# Antibody Swaps Against Dihydrofolate Reductase: Questions and Answers

The target is dihydrofolate reductase, possibly one domain of it.

Target sequence: MNLIVAVDKNWGIGKNNKLLASIPSDMKFFRETTTGKVIVMGRKTLESFPGGQPLKNRVNIVLTRDKKYTVKGAEVFHSAEDVLEALKQYATEDIYVIGGESVYRQFLPHCSLAHVTKIDHAYEADTYFPNLDEMPDWELTGISEEQTCFNLEFVFARYERKGQ

Starting antibody Fv, heavy chain (HC) then light chain (LC), each numbered sequentially: VH: QVQLQQPGAEVVKPGASVRLSCKASGYTFTSNIFNWVKQRPGQGLEWIGNIYLVNGGTNHNEKFKSKATLTADTSSSTAYMQLSSLTSDDSAVYYCARPAGYYGIFEYWGQGTTLTVSS VL: DVQMTQSPASLSVSVGETVTITCRASENIGDELAWYQQKQGKSPQLLVYAADRLLAGVPSRFSGSGSGTQYSLKINSLQSEDFGSYYCQHDDNGFTTFGSGTKLEIK

Predicted starting complex, target first:
């Protein structure tokens, strides 16, 4: 399956339960890439969507320990095993892990492709994504031209797991 | 819950400058983007511009590029808009607004600051 | 650089009627369109995003539709609390454009 993540220079993804980078071009890339697909997320990520509702035109899958949590239009599960079982009905190339931190950590072993937005800035962060450049089983396989939004420079990078 | 706090009113003389503020508070996922919107009495909404809190980067509606200077204080989660060379055309309500996650839509609005430019 | 043309500019209607407000984009904007309601003396409130997605808590008598360059907000069985002004909005990578607005007056 795939994942989508935005990181700063130090592979930081968040501070105080907030995403570090929330730039319009990256939001648009996310929406376009996941339209018609399956997205896997934690409860806090879904609650950040407009009105705390699932996103239109894609399958929304939520992993949460809160047994009482429900939301119309999303499939809610309480263990990674149950999510993985439910995901068997979908093509693996259509599945995108979108965060947060706990969900990335639990599903990264099952991912073979990563869309990484690499922001050329160092934020204060307390939450990090593993540096794929330092992991021997991951390889940078694509990189966009430099992009600019709000005078921030960034690239869309693609990483793939080797020999799988 | 997200709240955007703005002063209720400002009265200034023609030719002066004024700095309007917008302070975000509450538990929030929200983006680091503050938007400014102008509304003259009986008129529609006009987008002025926005600021990315983290690095101070800005975008402007070309109409307001010379009128409005956008700044921010990251430590206090406060955005500022300075309006210069004020005229009666600048008399309006000025809203700040912040987008929802993953969309450039304004889910969160301040109550607005009513600016009166009067001699 | 997208221009949004909103119509009508104003409309007088009776409670219980069905109202349709339209917004036309100067180019294809896909589903990147929102609708706002503004009651007199109040801040705007988001109603619809992604062209047809109703925000939680908004009455089901409101609906959005459209694609490409043509979009509509429909209010079935108008209620007295629905009067006010309505605006469409497009966001293009952080650049926002509002429609000119539609003032909805109760007859």
């Amino acid at each position: 399956m795939n994942l989508i993540v935005a990181v700063d220079k130090n592979w930081g993804i968040g501070k105080n339960n907030k995403l570090l980078a929330s730039i319009p071009s990256d939001m648009k890339f996310f929406r376009e890439t996941t339209t018609g697909k399956v997205i896997v997320m934690g409860r806090k990520t879904l609650e950040s969507f407009p009105g705390g509702q699932p996103l239109k035109n894609r399958v929304n899958i939520v992993l949460t320990r809160d047994k009482k949590y429900t939301v119309k239009g999303a499939e809610v599960f309480h263990s990674a095993e149950d999510v993985l079982e439910a995901l068997k009905q979908y093509a693996t190339e259509d599945i995108y892990v979108i965060g947060g931190e706990s969900v990335y950590r639990q599903f990264l072993p099952h991912c073979s492709l990563a869309h990484v937005t690499k922001i050329d800035h160092a934020y204060e962060a307390d939450t990090y994504f593993p540096n794929l450049d330092e992991m021997p089983d991951w390889e940078l396989t694509g990189i966009s031209e430099e992009q600019t939004c709000f005078n921030l420079e960034f690239v869309f990078a693609r990483y793939e797991r080797k020999g799988q | 819950q997200v709240q955007l706090q703005q002063p209720g009113a400002e009265v200034v003389k023609p030719g002066a400058s004024v700095r309007l503020s917008c302070k975000a508070s509450g538990y929030t996922f929200t983006s680091n983007i503050f938007n400014w919107v102008k509304q003259r009495p009986g008129q529609g909404l006009e987008w002025i511009g926005n600021i990315y809190l983290v690095n101070g980067g800005t975008n402007h509606n070309e109409k307001f590029k010379s009128k409005a200077t956008l700044t921010a204080d990251t430590s206090s989660s406060t955005a500022y808009m300075q309006l210069s060379s004020l005229t009666s055309d600048d008399s309006a309500v000025y809203y700040c607004a912040r987008p929802a996650g993953y969309y450039g839509i304004f889910e969160y609005w301040g109550q607005g600051t009513t600016l009166t430019v009067s001699s | 650089d997208v221009q949004m043309t909103q119509s009508p500019a104003s409309l007088s209607v009776s409670v219980g009627e069905t109202v349709t407000i339209t917004c036309r984009a100067s180019e294809n904007i896909g589903d990147e369109l929102a609708w706002y309601q503004q009651k007199q003396g109040k801040s705007p409130q988001l109603l619809v995003y992604a062209a047809d997605r109703l925000l939680a808590g908004v009455p089901s008598r409101f609906s959005g539709s459209g694609s490409g360059t043509q979009y509509s907000l429909k209010i079935n069985s108008l209620q007295s609390e629905d009067f006010g002004s309505y605006y469409c909005q497009h966001d293009d990578n952080g650049f926002t454009t509002f429609g000119s607005g539609t003032k909805l007056e109760i007859k």

Every structure and every verdict on binding below is computed, not measured.

## LC L55Y

If L55 in CDR-L2 of the LC became tyrosine, would binding to the target suffer?

Prediction: No, binding would actually improve. In the parent sequence, LC L55 rests against target P50 and G51. Y55 touches the same two residues, so the contact list alone does not explain the gain, and HC Y52 even loses its contact with target I23. A plausible inference is that a larger, aromatic side chain covers the proline and glycine better than leucine does. L55Y joins the parent sequence.

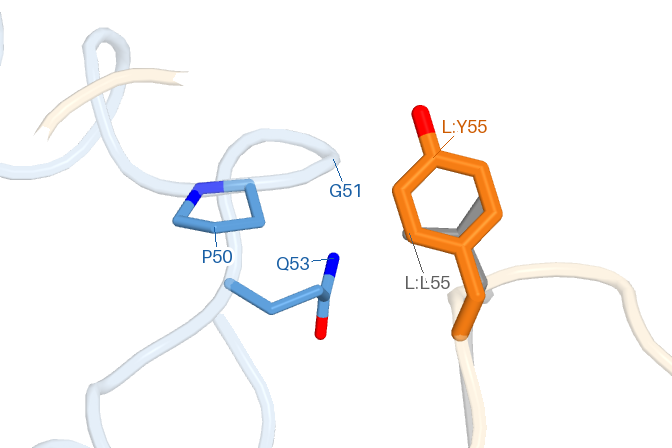
Close-up of LC L55Y with target residues P50, G51 and Q53; the old side chain is gray, the new one orange and the target's residues blue. The close-ups each come from a single predicted structure, whose polar contacts are dashed; the text follows the consensus of the predictions, so the two can differ.

## LC Y49R

Judge the LC Y49R variant, a swap in the framework just before CDR-L2: does binding to the target drop?

Prediction: Yes, it drops, and by a wide margin. Y49 lies against target P50 in the parent sequence. With arginine there, the model no longer settles on a trustworthy placement, so there are no new contacts to read. The likely problem is that a charged side chain replaces an aromatic one facing a nonpolar proline. The parent sequence keeps Y49.

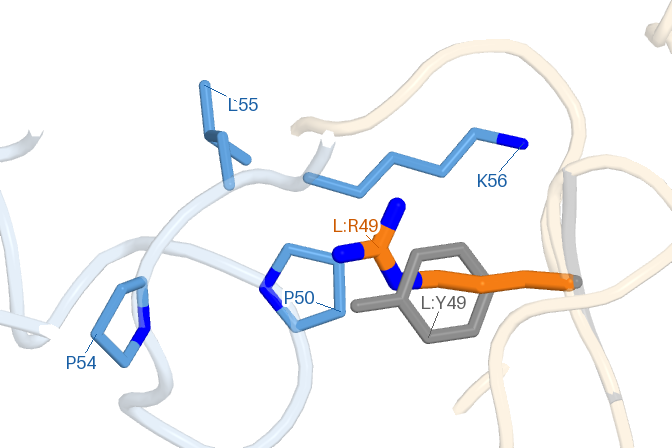
Close-up of LC Y49R, the variant laid onto the earlier design's pose, with target residues P50, P54, L55 and K56.

## HC G57K

Briefly: HC G57K, in CDR-H2, and binding?

Prediction: Impairs it severely. G57 has only a marginal contact with target F150, so little is lost by removing the glycine itself. The trouble presumably comes from what is added: a long, charged side chain where there was none, close to a nonpolar phenylalanine. The modelled complex loses its confident placement, so this stays an inference. G57 remains.

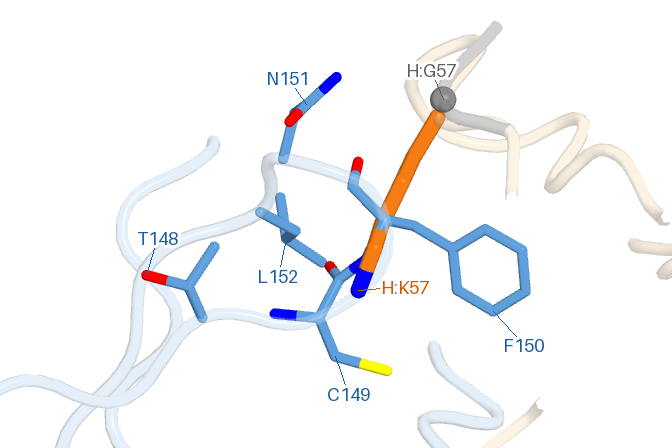
Close-up of HC G57K, the variant laid onto the earlier design's pose, with target residues T148, C149, F150, N151 and L152.

## HC V54L

If V54 in CDR-H2 of the HC became leucine, would binding to the target suffer?

Prediction: No, it would hold steady. V54 touches target Y123, and so does L54. The neighboring HC Y52 picks up a contact with target S22, with no visible benefit overall. Valine and leucine are both nonpolar and close in size, which probably explains why the exchange matters so little. The candidate is not carried forward, and V54 stays.

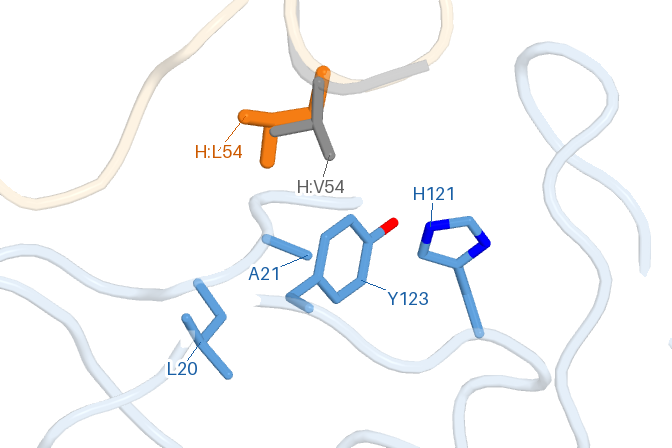
Close-up of HC V54L with target residues L20, A21, H121 and Y123.

## LC R53Y

Judge the LC R53Y variant, in CDR-L2: does binding to the target drop?

Prediction: No, it climbs. In the parent sequence, R53 lies against target K56, a residue of the same charge. Y53 still touches K56 but also reaches Q53, P54 and L55, and its side chain hydrogen-bonds to the backbone of P54. Nearby, the backbones of LC L54 and A56 each gain a hydrogen bond to target Q53, and A56 also meets G51. Removing a positive charge from beside a lysine, while adding an aromatic ring, likely helps. R53Y joins L55Y in the parent sequence.

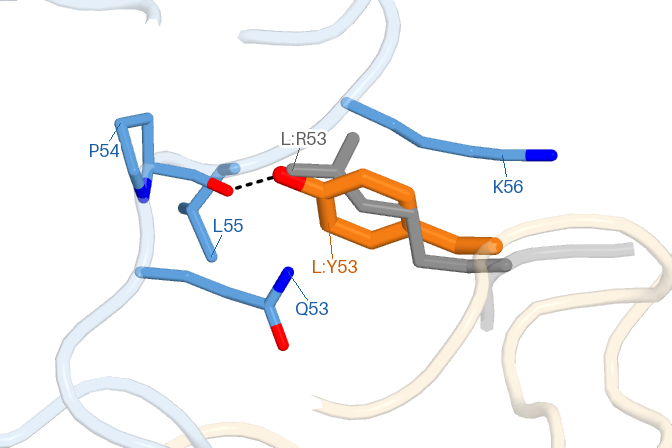
Close-up of LC R53Y with target residues Q53, P54, L55 and K56.

## HC Y52R

Briefly: HC Y52R, in CDR-H2, and binding?

Prediction: Impairs it severely. Y52 sits against target A21, F150 and L152, and its side chain hydrogen-bonds to the backbone of S22. Once arginine takes its place, no reliable pose emerges. A positive charge is probably a poor substitute for an aromatic ring among such largely nonpolar neighbors. Y52 stays in the parent sequence.

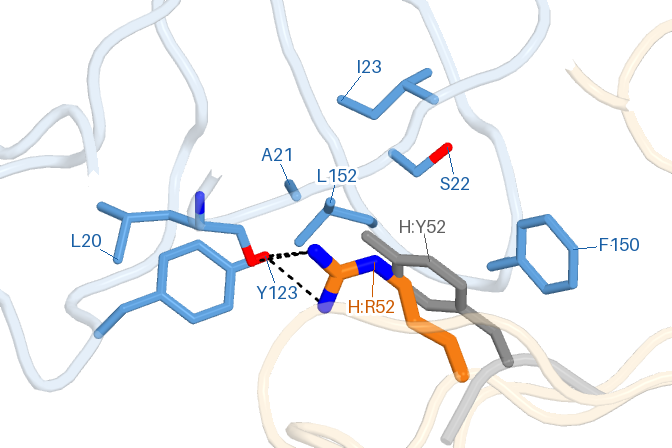
Close-up of HC Y52R with target residues L20, A21, S22, I23, Y123, F150 and L152.

## HC G101Y

If G101 in CDR-H3 of the HC became tyrosine, would binding to the target suffer?

Prediction: No, binding would actually improve. G101 only grazes target S48 and P50. Y101 instead reaches K18, L19 and S22, turning a nearly idle position into a real contact point. The gain plausibly comes from the added size: a tyrosine can cover target surface that a glycine, with no side chain to offer, leaves exposed. G101Y is carried forward with the two LC swaps.

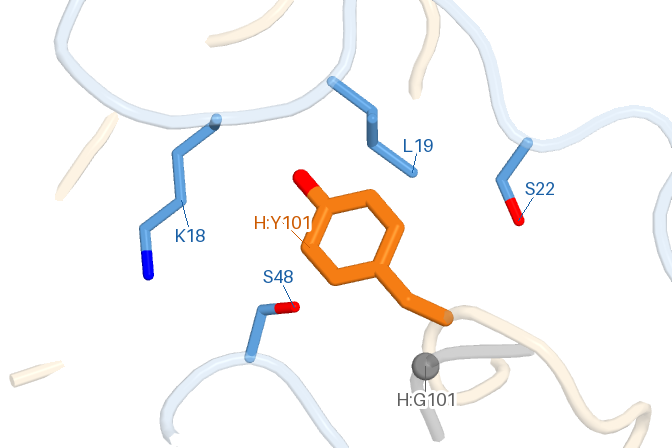
Close-up of HC G101Y with target residues K18, L19, S22 and S48.

## HC Y102R

Judge the HC Y102R variant, one position further along CDR-H3: does binding to the target drop?

Prediction: Yes, it drops. Y102 touches target L19, M27, F30 and F49, and its backbone hydrogen-bonds to R31. R102 keeps that backbone bond and the two phenylalanines but loses L19 and M27. Elsewhere, HC Y52 gives up its hydrogen bond to target Y123, while HC Y101 trades S22 for F49. A charged side chain is probably less at home than an aromatic one in this nonpolar pocket. Y102 is retained.

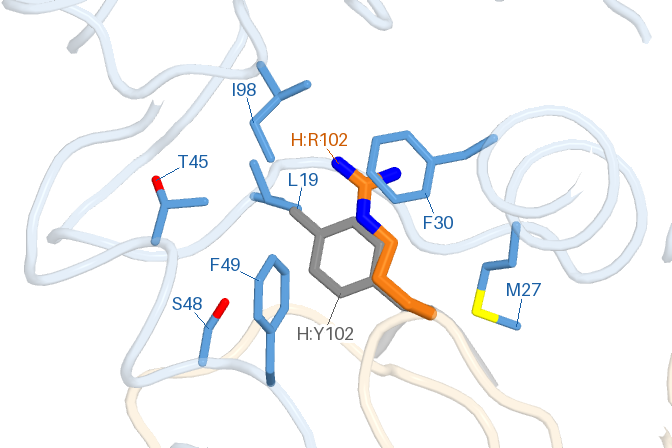
Close-up of HC Y102R with target residues L19, M27, F30, T45, S48, F49 and I98.

## HC A100K

Briefly: HC A100K, also in CDR-H3, and binding?

Prediction: Impairs it severely. The small A100 sits against target P50. With lysine there, the model finds no dependable way to place the antibody. Lysine is both much larger than alanine and charged, and either property could be to blame; this single swap cannot separate them. The parent sequence keeps A100.

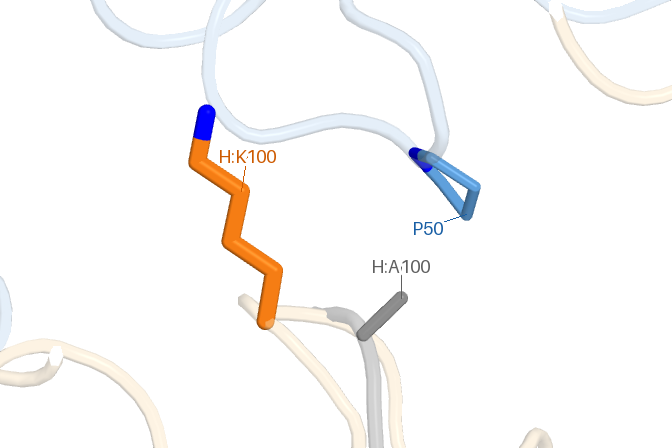
Close-up of HC A100K with target residue P50.

## LC L54Q

If L54 in CDR-L2 of the LC became glutamine, would binding to the target suffer?

Prediction: No, it would hold steady. The one listed contact of L54 is a hydrogen bond from its backbone to target Q53, and Q54 makes the same bond. Since the side chain has no listed contact of its own, trading a nonpolar one for a polar one plausibly costs little. The candidate brings no gain, so L54 stays.

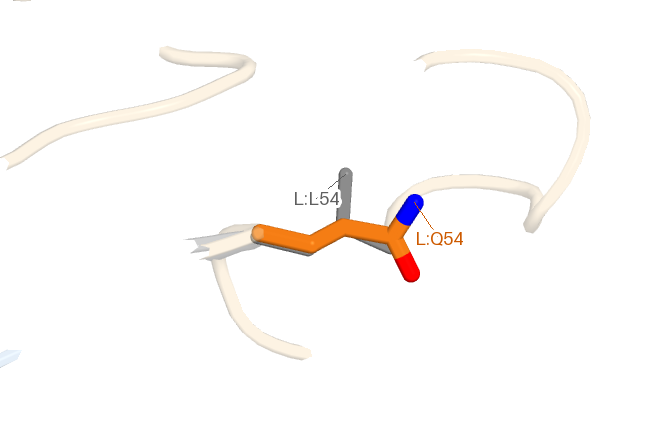
Close-up of LC L54Q; no target residue is close enough to be drawn.

## HC F29D

Judge the HC F29D variant, in CDR-H1: does binding to the target drop?

Prediction: Yes, it drops. F29 has no steady contact with the target in the parent sequence, and D29 actually gains one, with S48. The only listed loss is at a distance: LC E32 no longer forms its salt bridge with target K28. That may contribute, but the contacts do not fully explain the result. F29 stays.

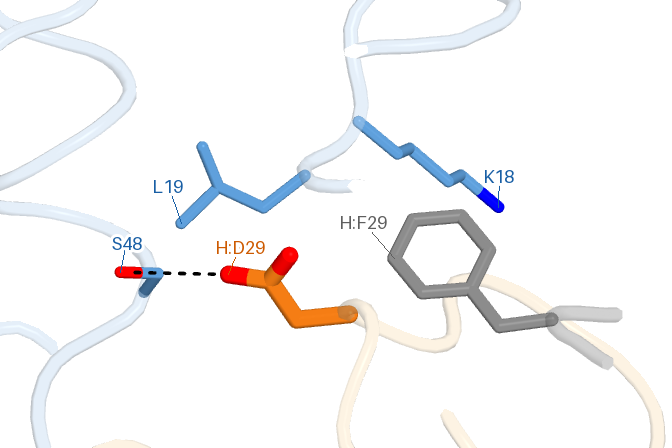
Close-up of HC F29D, the old binder laid onto the new pose, with target residues K18, L19 and S48.

## LC E32D

Briefly: LC E32D, in CDR-L1, and binding?

Prediction: No effect to speak of. E32 forms salt bridges with target K28 and R31, although it also lies near the target's own E32, which carries the same charge. D32 keeps both salt bridges, and HC Y102 gains a contact with S48. Preserving the negative charge is probably what keeps binding level. The parent sequence is unchanged.

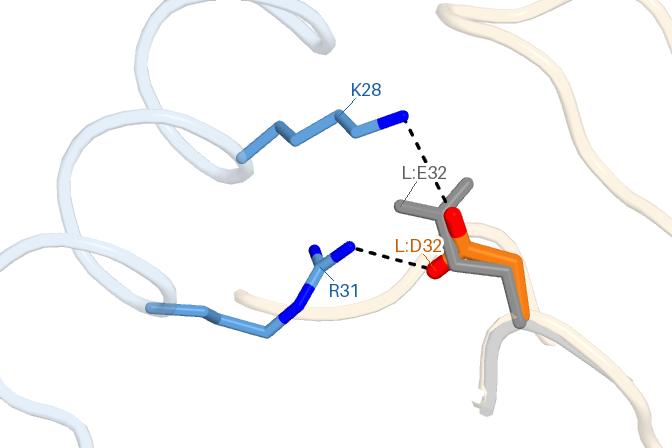
Close-up of LC E32D with target residues K28 and R31.

## HC S31D

If S31 in CDR-H1 of the HC became aspartate, would binding to the target suffer?

Prediction: No, it would hold steady. S31 makes only a faint contact with target S22, whereas D31 forms a salt bridge with K18. Other contacts appear too: HC F29 and target L19 bond backbone to backbone, HC T30 meets S22, and HC Y101 meets M27. Why these additions bring no predicted gain is not clear from the contacts. S31 stays.

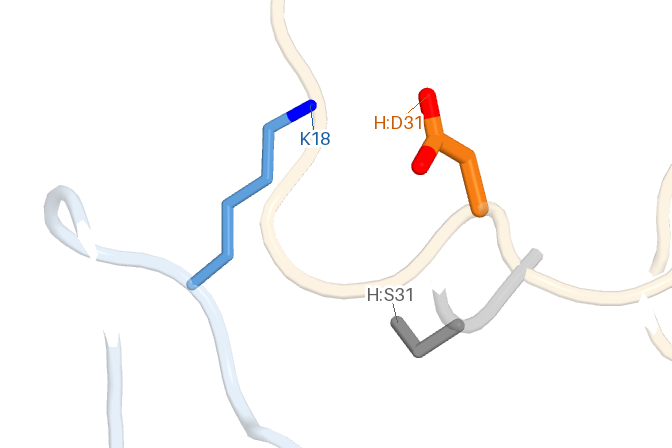
Close-up of HC S31D, the old binder laid onto the new pose, with target residue K18.

## LC L54Y

Judge the LC L54Y variant, a second swap at this CDR-L2 position: does binding to the target drop?

Prediction: Yes, it drops. Y54 loses the backbone hydrogen bond to target Q53 and makes no steady contact of its own. Around it, LC Y53 gains side-chain hydrogen bonds to the backbone of K56 and to R58 but loses Q53, and the backbone bond to K56 passes from LC A50 to LC D52. The salt bridge between LC E32 and target K28 also disappears. The bulkier ring probably disturbs the loop around it. L54 stays.

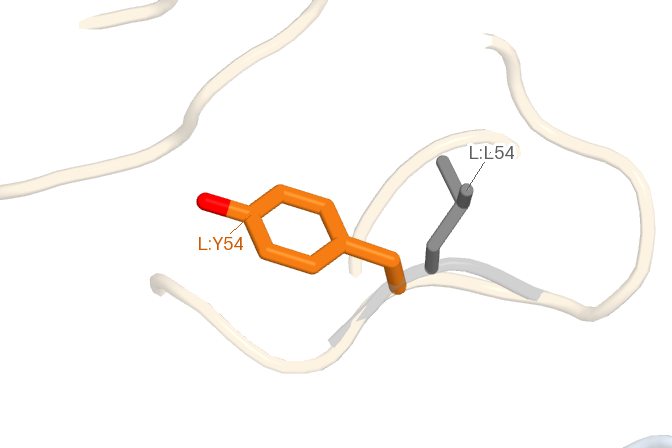
Close-up of LC L54Y; no target residue is close enough to be drawn.

## The final design

The best candidate carries LC L55Y, LC R53Y and HC G101Y, and it is predicted to bind far better than the starting antibody.

Final sequence, HC then LC: VH: QVQLQQPGAEVVKPGASVRLSCKASGYTFTSNIFNWVKQRPGQGLEWIGNIYLVNGGTNHNEKFKSKATLTADTSSSTAYMQLSSLTSDDSAVYYCARPAYYYGIFEYWGQGTTLTVSS VL: DVQMTQSPASLSVSVGETVTITCRASENIGDELAWYQQKQGKSPQLLVYAADYLYAGVPSRFSGSGSGTQYSLKINSLQSEDFGSYYCQHDDNGFTTFGSGTKLEIK

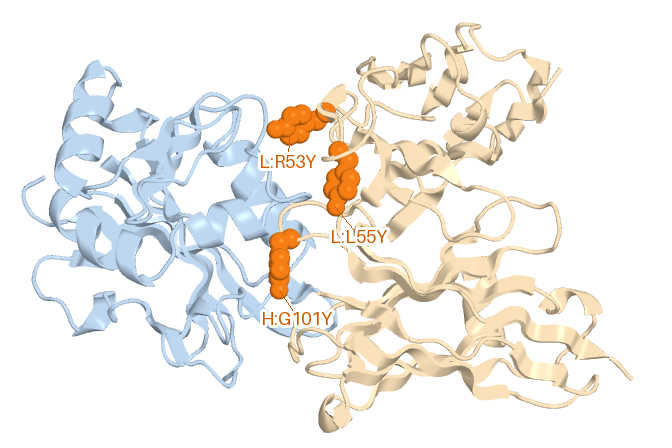
The whole final complex, with the target pale blue, the binder pale orange and the side chains that differ from the start shown as orange spheres.

## What this target wants from a binder

The predictions favor tyrosines around the target's P50 to K56 loop. LC Y53 and Y55 each improve on the residue they replace, and LC Y49 should stay aromatic rather than become arginine. On the HC, Y101 covers K18, L19 and S22, Y102 fills the pocket lined by L19, M27, F30 and F49, and Y52 serves the patch around F150 and L152. At both 52 and 102, arginine is predicted to be worse.

Not every position wants a ring. LC 54 contributes through its backbone: leucine and glutamine serve equally well, while tyrosine does not. HC 100 and 57 are best left as alanine and glycine, at least when the alternative is lysine. HC 54 accepts either valine or leucine.

Charge needs care. This face of the target includes K18, K28, R31 and K56, and every swap that introduced a lysine or arginine is predicted to weaken binding. An acid at LC 32, whether glutamate or aspartate, pairs with K28 and R31. Still, a negative charge is no guaranteed gain: at HC 31 it forms a salt bridge without improving the prediction, and at HC 29 it does harm.